Engineer: The target is a DUF4404 family protein from Gammaproteobacteria.

Target sequence: MSEDKLRQELERLKEEAAKLPSDDAAGRARLDEVIKRVESKLAEDQDDDDEGLFDQLQESVSHFEAEHPRATAILNDIMVTLSNMGI

Starting nanobody: EVQLVESGGGVVQPGGSLRLSCAASGSISSFSRAAWYRQAPGKQRELVALIIRAGGTVSADSVKGRFTISRVNAKDTVYLQMNSLRPEDTALYYCYMLERAGRRVTRYWGQGTLVTVSS

Here is the predicted structure of the unmutated complex.
Amino acid sequence: MSEDKLRQELERLKEEAAKLPSDDAAGRARLDEVIKRVESKLAEDQDDDDEGLFDQLQESVSHFEAEHPRATAILNDIMVTLSNMGI
Amino acid sequence: EVQLVESGGGVVQPGGSLRLSCAASGSISSFSRAAWYRQAPGKQRELVALIIRAGGTVSADSVKGRFTISRVNAKDTVYLQMNSLRPEDTALYYCYMLERAGRRVTRYWGQGTLVTVSS
Repeated sequence: MSEDKLRQELERLKEEAAKLPSDDAAGRARLDEVIKRVESKLAEDQDDDDEGLFDQLQESVSHFEAEHPRATAILNDIMVTLSNMGI
Repeated sequence: EVQLVESGGGVVQPGGSLRLSCAASGSISSFSRAAWYRQAPGKQRELVALIIRAGGTVSADSVKGRFTISRVNAKDTVYLQMNSLRPEDTALYYCYMLERAGRRVTRYWGQGTLVTVSS
């Protein structure tokens, strides 16, 4: 199911966040915030964040794409999965 | 109410190109996201590419590097440029737009345009 796929993608993103250098607090915070927002969407909390979520996901891709190809790929996968879920 | 009309589908040989257009009956400046989806016979509808209001784009892995979504707000039109077409790209292609007005979210779908890739 698409929901299970999204949970798997989130787990992979958490692993990538844990691999960031210890002095990259801004990068870790960015990924942590994205993870929290996607998890909130799975819990059906609020839909007033939908537009901001895709903006934030794309900003994260731009931030990480030069040096973090795995995180970038996972962020793109999350956007595709969310879109296929109708979000 | 906005209506979306797709065009540009047809029959093309493998390796060929097509450009799909999605014309909106009203201003698209207010939409927060536009996308193309496709559905092949017997398969689930899947995202092909999306573009957000700020201009960022995402494509499915199966079309990355071959398909490009774009929009021209002055024409109220969203496009899908499809290059290096393959038989597995054969599907009905749907335009989609998401409009946010305050807390109201409205989703619009076109009726679809058929793309057939065959020799």

Analyst: All structures and changes in binding here are computed predictions, not laboratory measurements.

Engineer: What do the binder mutations V58→Y and R107→T do?

Analyst: V58 in CDR2 rests on target M79, and R107 in CDR3 hydrogen-bonds to the backbone of target G86. Predicted affinity is far lower than for the starting parent. No reliable pose emerges, so contacts cannot say which mutation is responsible.

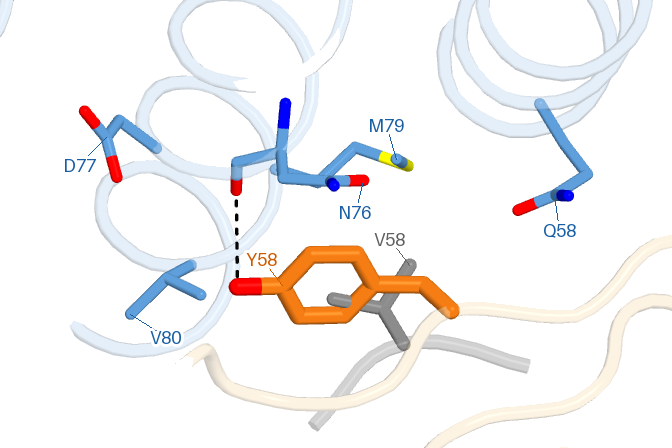
Binder V58→Y near target N76, M79 and V80, with the old side chain gray, the new one orange and target residues blue. The close-ups each come from a single predicted structure, whose polar contacts are dashed; the description keeps to bonds found in a majority of the models.

Engineer: What about I52→Y with R107→H?

Analyst: I52 in CDR2 lies against target Q58, while R107 bonds to target G86. Predicted affinity is much lower, and the binder's placement is uncertain. Tyrosine may be too bulky here, though the histidine could also be responsible.

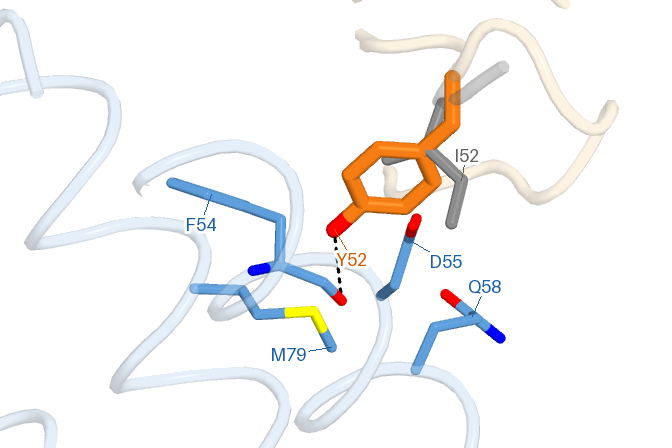
Binder I52→Y beside target F54, D55 and Q58.

Engineer: And R33→H with I52→Q?

Analyst: R33 in CDR1 leans on target F54 and hydrogen-bonds to the backbone of target I87; I52 meets target Q58. The pair gives far lower predicted affinity, with no dependable pose. Histidine may be too short to make both of arginine's contacts.

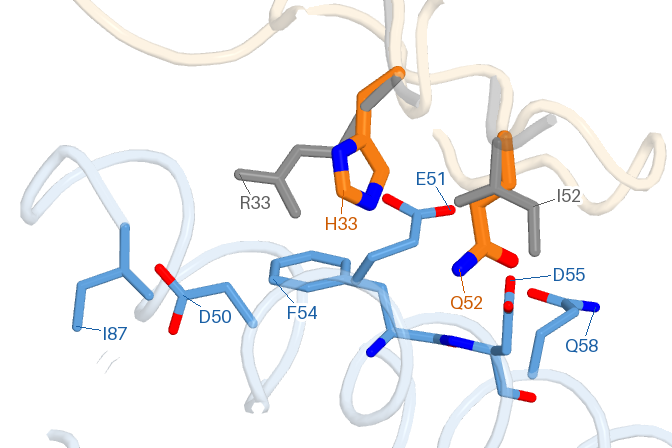
Binder R33→H and I52→Q, laid onto the parent's pose, near target F54, Q58 and I87.

Engineer: How do L50→M and G56→K fare, both in CDR2?

Analyst: L50 sits against target F54, and G56 just grazes target Q58. Predicted affinity is lower. M50 reaches target F54 and M79, and K56 lies along target Q58 and forms a salt bridge with target E65. However, binder S32 stops packing against target E51, and R107 loses its backbone bond, so the additions may unsettle the fit elsewhere.

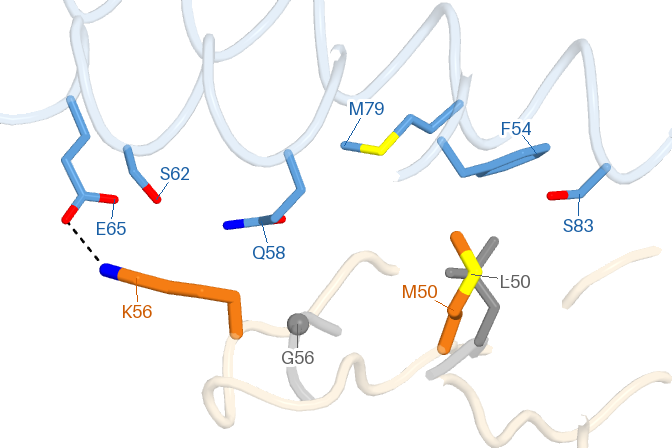
Binder L50→M and G56→K with target F54, Q58, E65 and M79.

Engineer: Suppose G56→S comes with R107→G.

Analyst: G56 skims target Q58, and R107 holds the backbone of target G86. Predicted affinity ends up far lower. The complex is too uncertain to interpret, although removing a long, positive side chain could be costly against this acidic target.

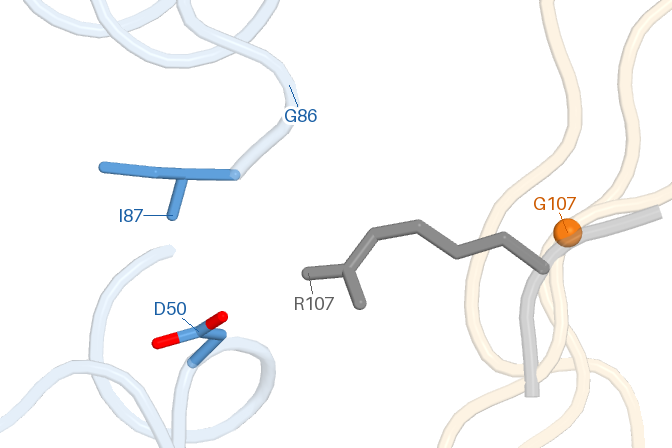
Binder R107→G near target D50, G86 and I87.

Engineer: What happens with S32→R and I52→T?

Analyst: S32 in CDR1 touches and hydrogen-bonds to target E51, and I52 contacts target Q58. Predicted affinity is lower. R32 still touches E51 but lacks the bond, and T52 hardly reaches Q58. Binder R100 and R107 also lose their contacts with target E51 and G86, respectively. Threonine may leave position 52 underfilled.

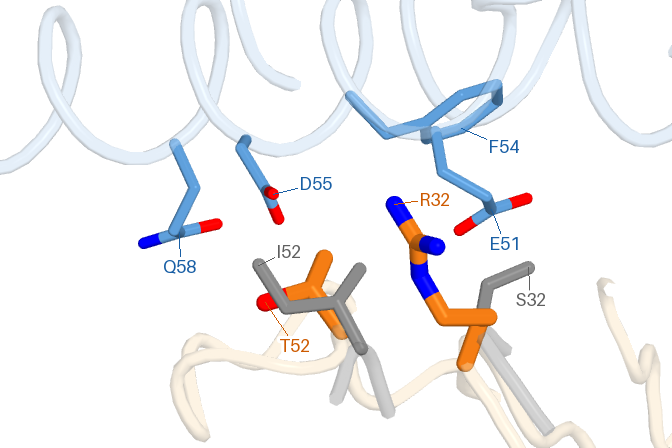
Binder I52→T and S32→R with target E51, F54 and Q58.

Engineer: And L50→F with R53→L?

Analyst: L50 contacts target F54, while R53, also in CDR2, has no lasting target contact. This trial has lower predicted affinity. F50 adds target M79, but binder S32's packing and R107's backbone bond disappear. The same losses accompany methionine, suggesting that larger residues at 50 shift the binder.

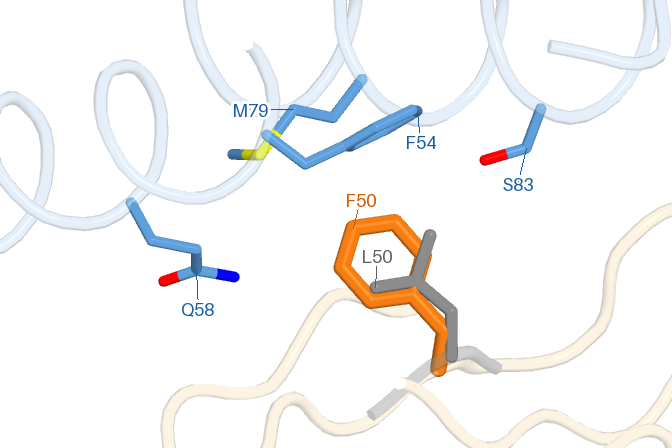
Binder L50→F among target F54, M79 and S83.

Engineer: What does S32→Y with R100→E give?

Analyst: Both S32 and CDR3's R100 touch target E51, the serine also through a hydrogen bond. Predicted affinity is about the same, and the parent stays. Y32 packs against E51, E100 has no stable partner, and R107 lets go of target G86. The lost contacts appear dispensable here, unless tyrosine compensates.

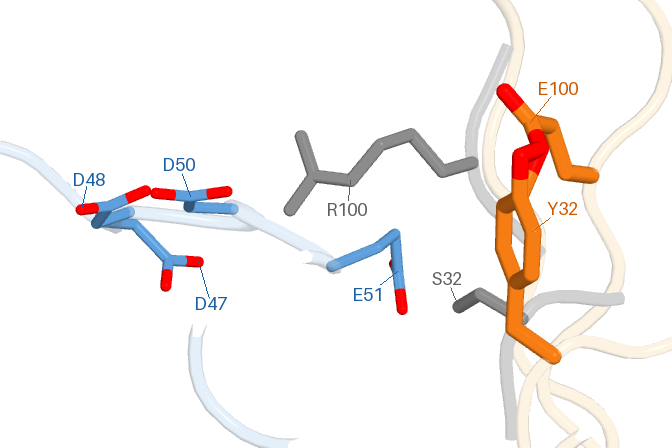
Binder R100→E and S32→Y near target D48, D50 and E51.

Engineer: How about R33→W and I52→H?

Analyst: R33 spans target F54 and I87, and I52 rests on target Q58. Predicted affinity is much lower, without a trustworthy pose. Rigid rings may fit poorly at one or both positions.

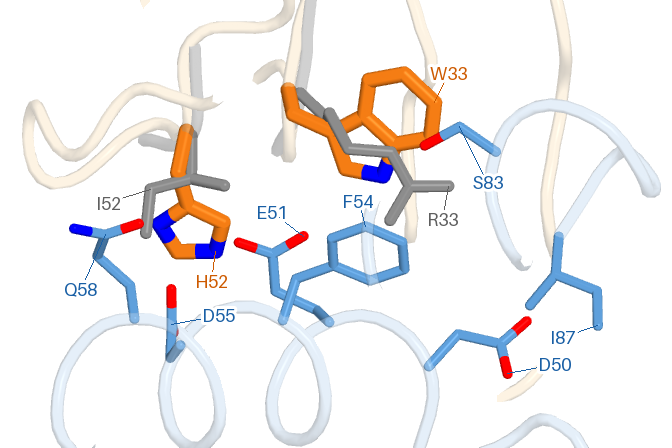
Binder R33→W and I52→H, overlaid on the parent's pose, with target F54, Q58 and I87.

Engineer: And I52→M with G56→H?

Analyst: Both old residues meet target Q58, the glycine only faintly. Predicted affinity is higher, making this the new parent. M52 packs against target F54 and Q58. H56 covers target Q58, V61 and M79 and hydrogen-bonds to target N76. Flexible methionine and a polar ring probably fill this partly hydrophobic helical surface better, though neither can be credited alone. R107's bond to target G86 is lost, so that bond seems inessential.

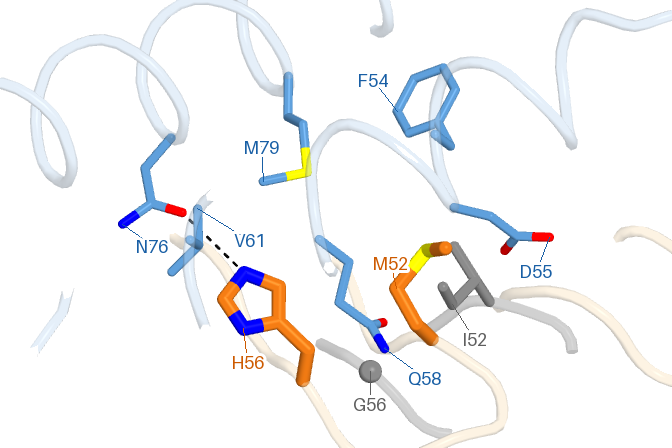
Binder I52→M and G56→H against target F54, Q58, V61, N76 and M79.

Engineer: From that parent, what do R100→K and R103→H do in CDR3?

Analyst: R100 now touches target E51 and forms a salt bridge with target D55; R103 has no consistent contact. Predicted affinity is essentially unchanged, and neither mutation is kept. K100 still touches E51 and pairs with target D49 instead, plausibly an even trade between acidic partners. H103 stays unengaged.

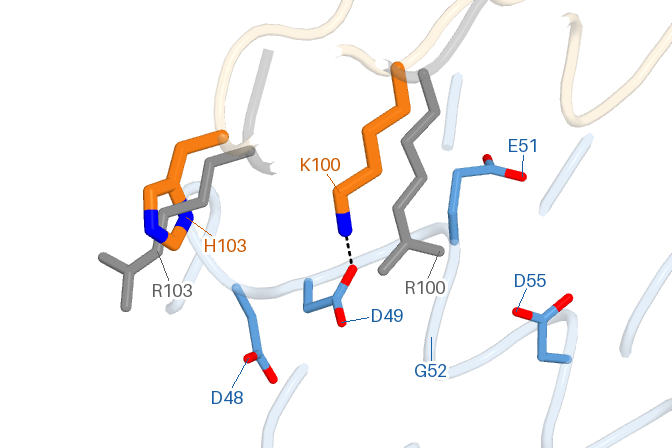
Binder R100→K and R103→H near target D49, E51 and D55.

Engineer: What about S32→K with R33→Y?

Analyst: S32 hydrogen-bonds to target E51. In this parent, R33 forms a salt bridge with that glutamate as well as contacting target F54 and I87. Predicted affinity is far lower, and the pose is unresolved. Tyrosine cannot supply the salt bridge, which may contribute, but lysine's effect is not separable.

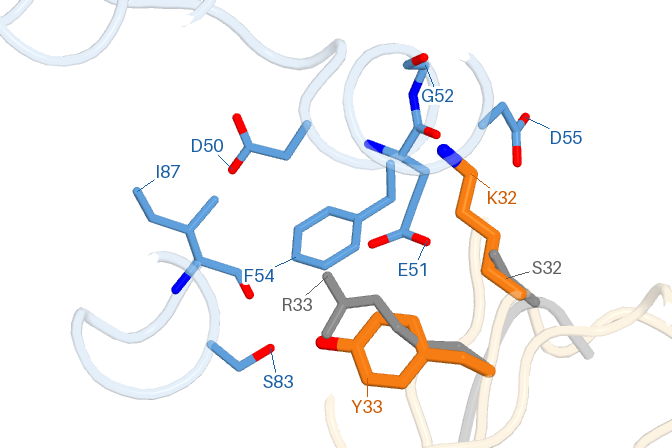
Binder R33→Y and S32→K, placed on the parent's pose, near target E51, F54 and I87.

Engineer: How do A54→S and L98→V fare?

Analyst: A54 in CDR2 brushes target Q58, and L98 in CDR3 rests against target E51. Predicted affinity is higher, and both mutations pass into the parent. S54 hydrogen-bonds to Q58, while the smaller V98 retains the E51 contact. The added hydroxyl is a plausible cause, though valine may also fit better.

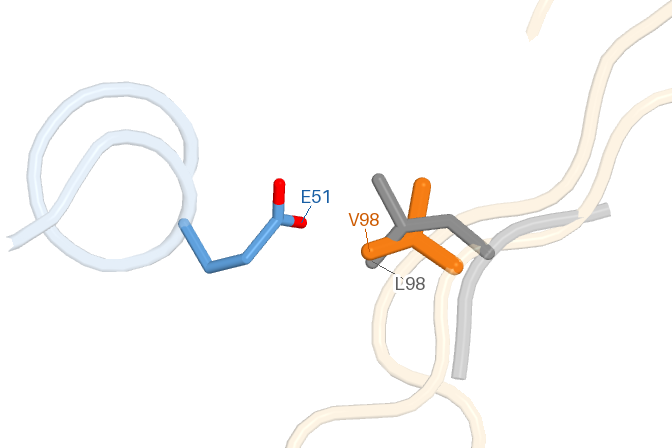
Binder L98→V beside target E51.

Engineer: And S54→H with R107→Y?

Analyst: S54 bonds to target Q58, and R107 now makes a salt bridge with target D50. Predicted affinity comes out lower. H54 touches Q58 without the bond, and Y107 only grazes target D50 and E51. Binder L50 gains packing with target F54, and binder M52 replaces V58 against target M79. That rearrangement apparently fails to offset the lost polar interactions.

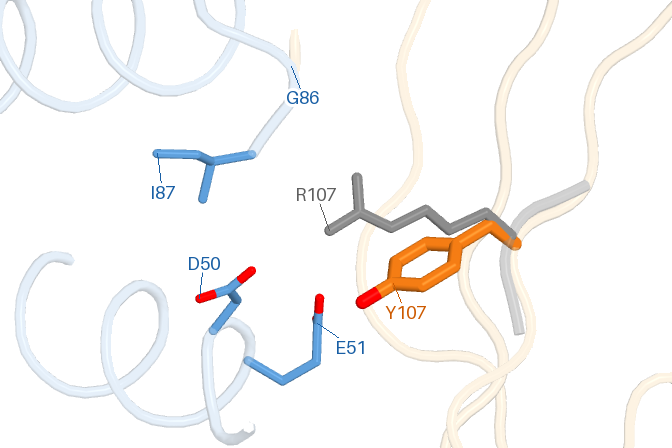
Binder R107→Y near target D50, E51 and G86.

Engineer: What follows from L50→D and R100→Q?

Analyst: L50 lightly touches target F54, M79 and S83, while R100 pairs with target D49 and lies against target E51. Predicted affinity is much lower, with no credible placement. A charge beside hydrophobic residues is probably unfavorable, and losing the salt bridge may add to the cost.

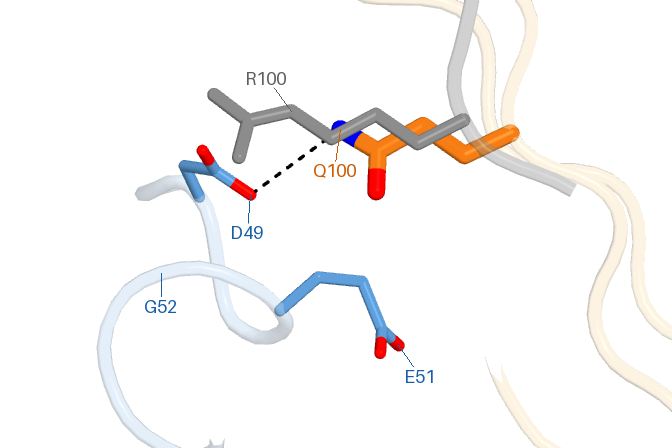
Binder R100→Q near target D49, E51 and G52.

Engineer: Suppose R33→M accompanies R100→N.

Analyst: R33 engages target E51, F54 and I87, and R100 engages target D49 and E51. This gives far lower predicted affinity and no reliable complex. Both mutations remove positive charge facing an acidic patch, which may explain it.

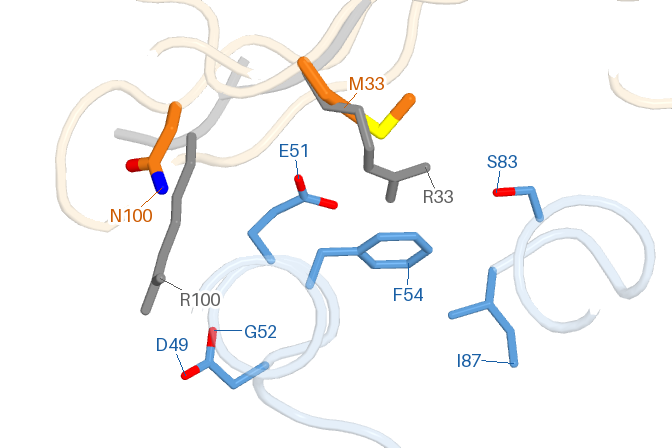
Binder R33→M and R100→N, superimposed on the parent's pose, with target D49, E51, F54 and I87.

Engineer: What about R33→K with H56→L?

Analyst: R33 has those same partners, and H56 contacts target Q58, V61, N76 and M79. Predicted affinity is lower. K33 keeps only the E51 salt bridge, and L56 keeps Q58 and M79 but loses V61 and the N76 bond. Among the variants at 33, only this one retains a clear pose, hinting that charge matters there, though either mutation could cause the decline.

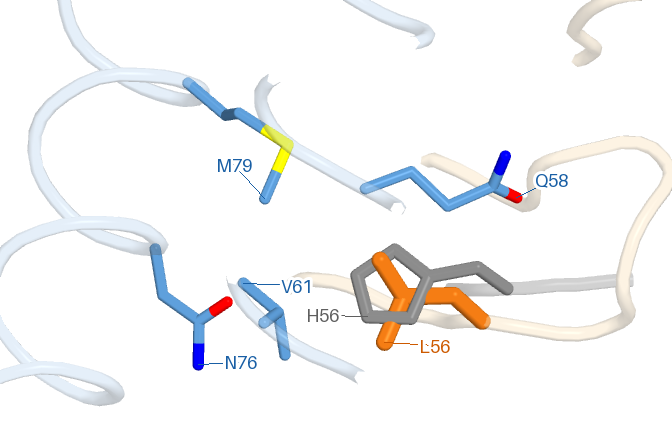
Binder H56→L with target Q58, V61, N76 and M79.

Engineer: And M52→K with R107→Q?

Analyst: M52 lies against target F54 and D55, and R107 pairs with target D50. Predicted affinity is far lower, and the binder cannot be placed with confidence. Lysine may suit the phenylalanine poorly, and glutamine cannot form the salt bridge.

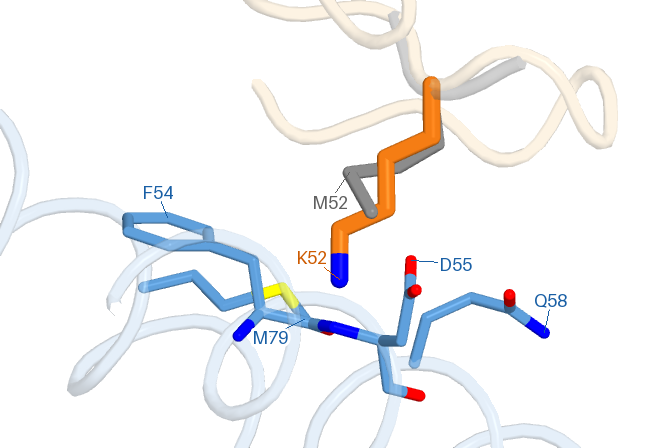
Binder M52→K, laid onto the parent's pose, near target F54, D55 and M79.

Engineer: Which design is best overall?

Analyst: The one carrying I52→M, A54→S, G56→H and L98→V. Its modelled interface is confident, and its predicted affinity is far higher than the starting nanobody's.

Final sequence: EVQLVESGGGVVQPGGSLRLSCAASGSISSFSRAAWYRQAPGKQRELVALIMRSGHTVSADSVKGRFTISRVNAKDTVYLQMNSLRPEDTALYYCYMVERAGRRVTRYWGQGTLVTVSS

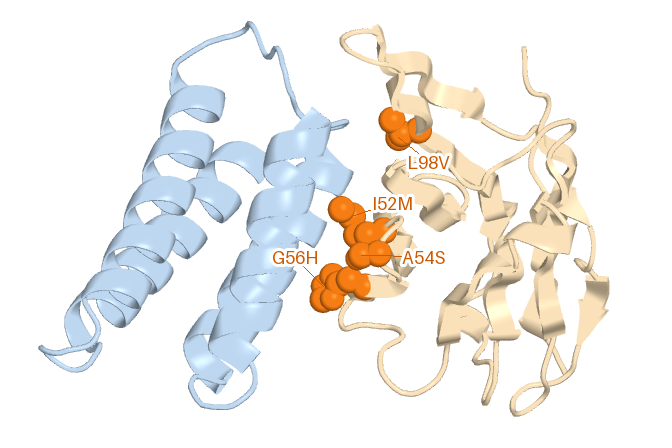
The whole final complex, with the target pale blue, the binder pale orange and side chains that differ from the start as orange spheres.

Engineer: What does this target want from a binder?

Analyst: The mutations come in pairs, so preferences at single positions are inferences. The predictions favor positive side chains facing the target's acidic stretch: binder R33 at target E51, R100 at target D49 and R107 at target D50. Arginine seems especially suited to 33, where it also reaches target F54 and I87, while 100 appears to accept lysine.

Along the target's helices, they favor flexible, hydrophobic methionine at binder 52, a small hydrogen-bonding serine at 54, and histidine at 56 for both packing and a bond to target N76. Binder V58 adds packing against target M79, and the unvaried framework residues Y37 and L47 together contact target V80, S83 and N84.

The predictions disfavor variants that replace binder R33 or R107, enlarge or charge position 50, or put aromatic, polar or charged residues at 52. Extra contacts alone do not ensure higher predicted affinity, particularly when existing ones are displaced.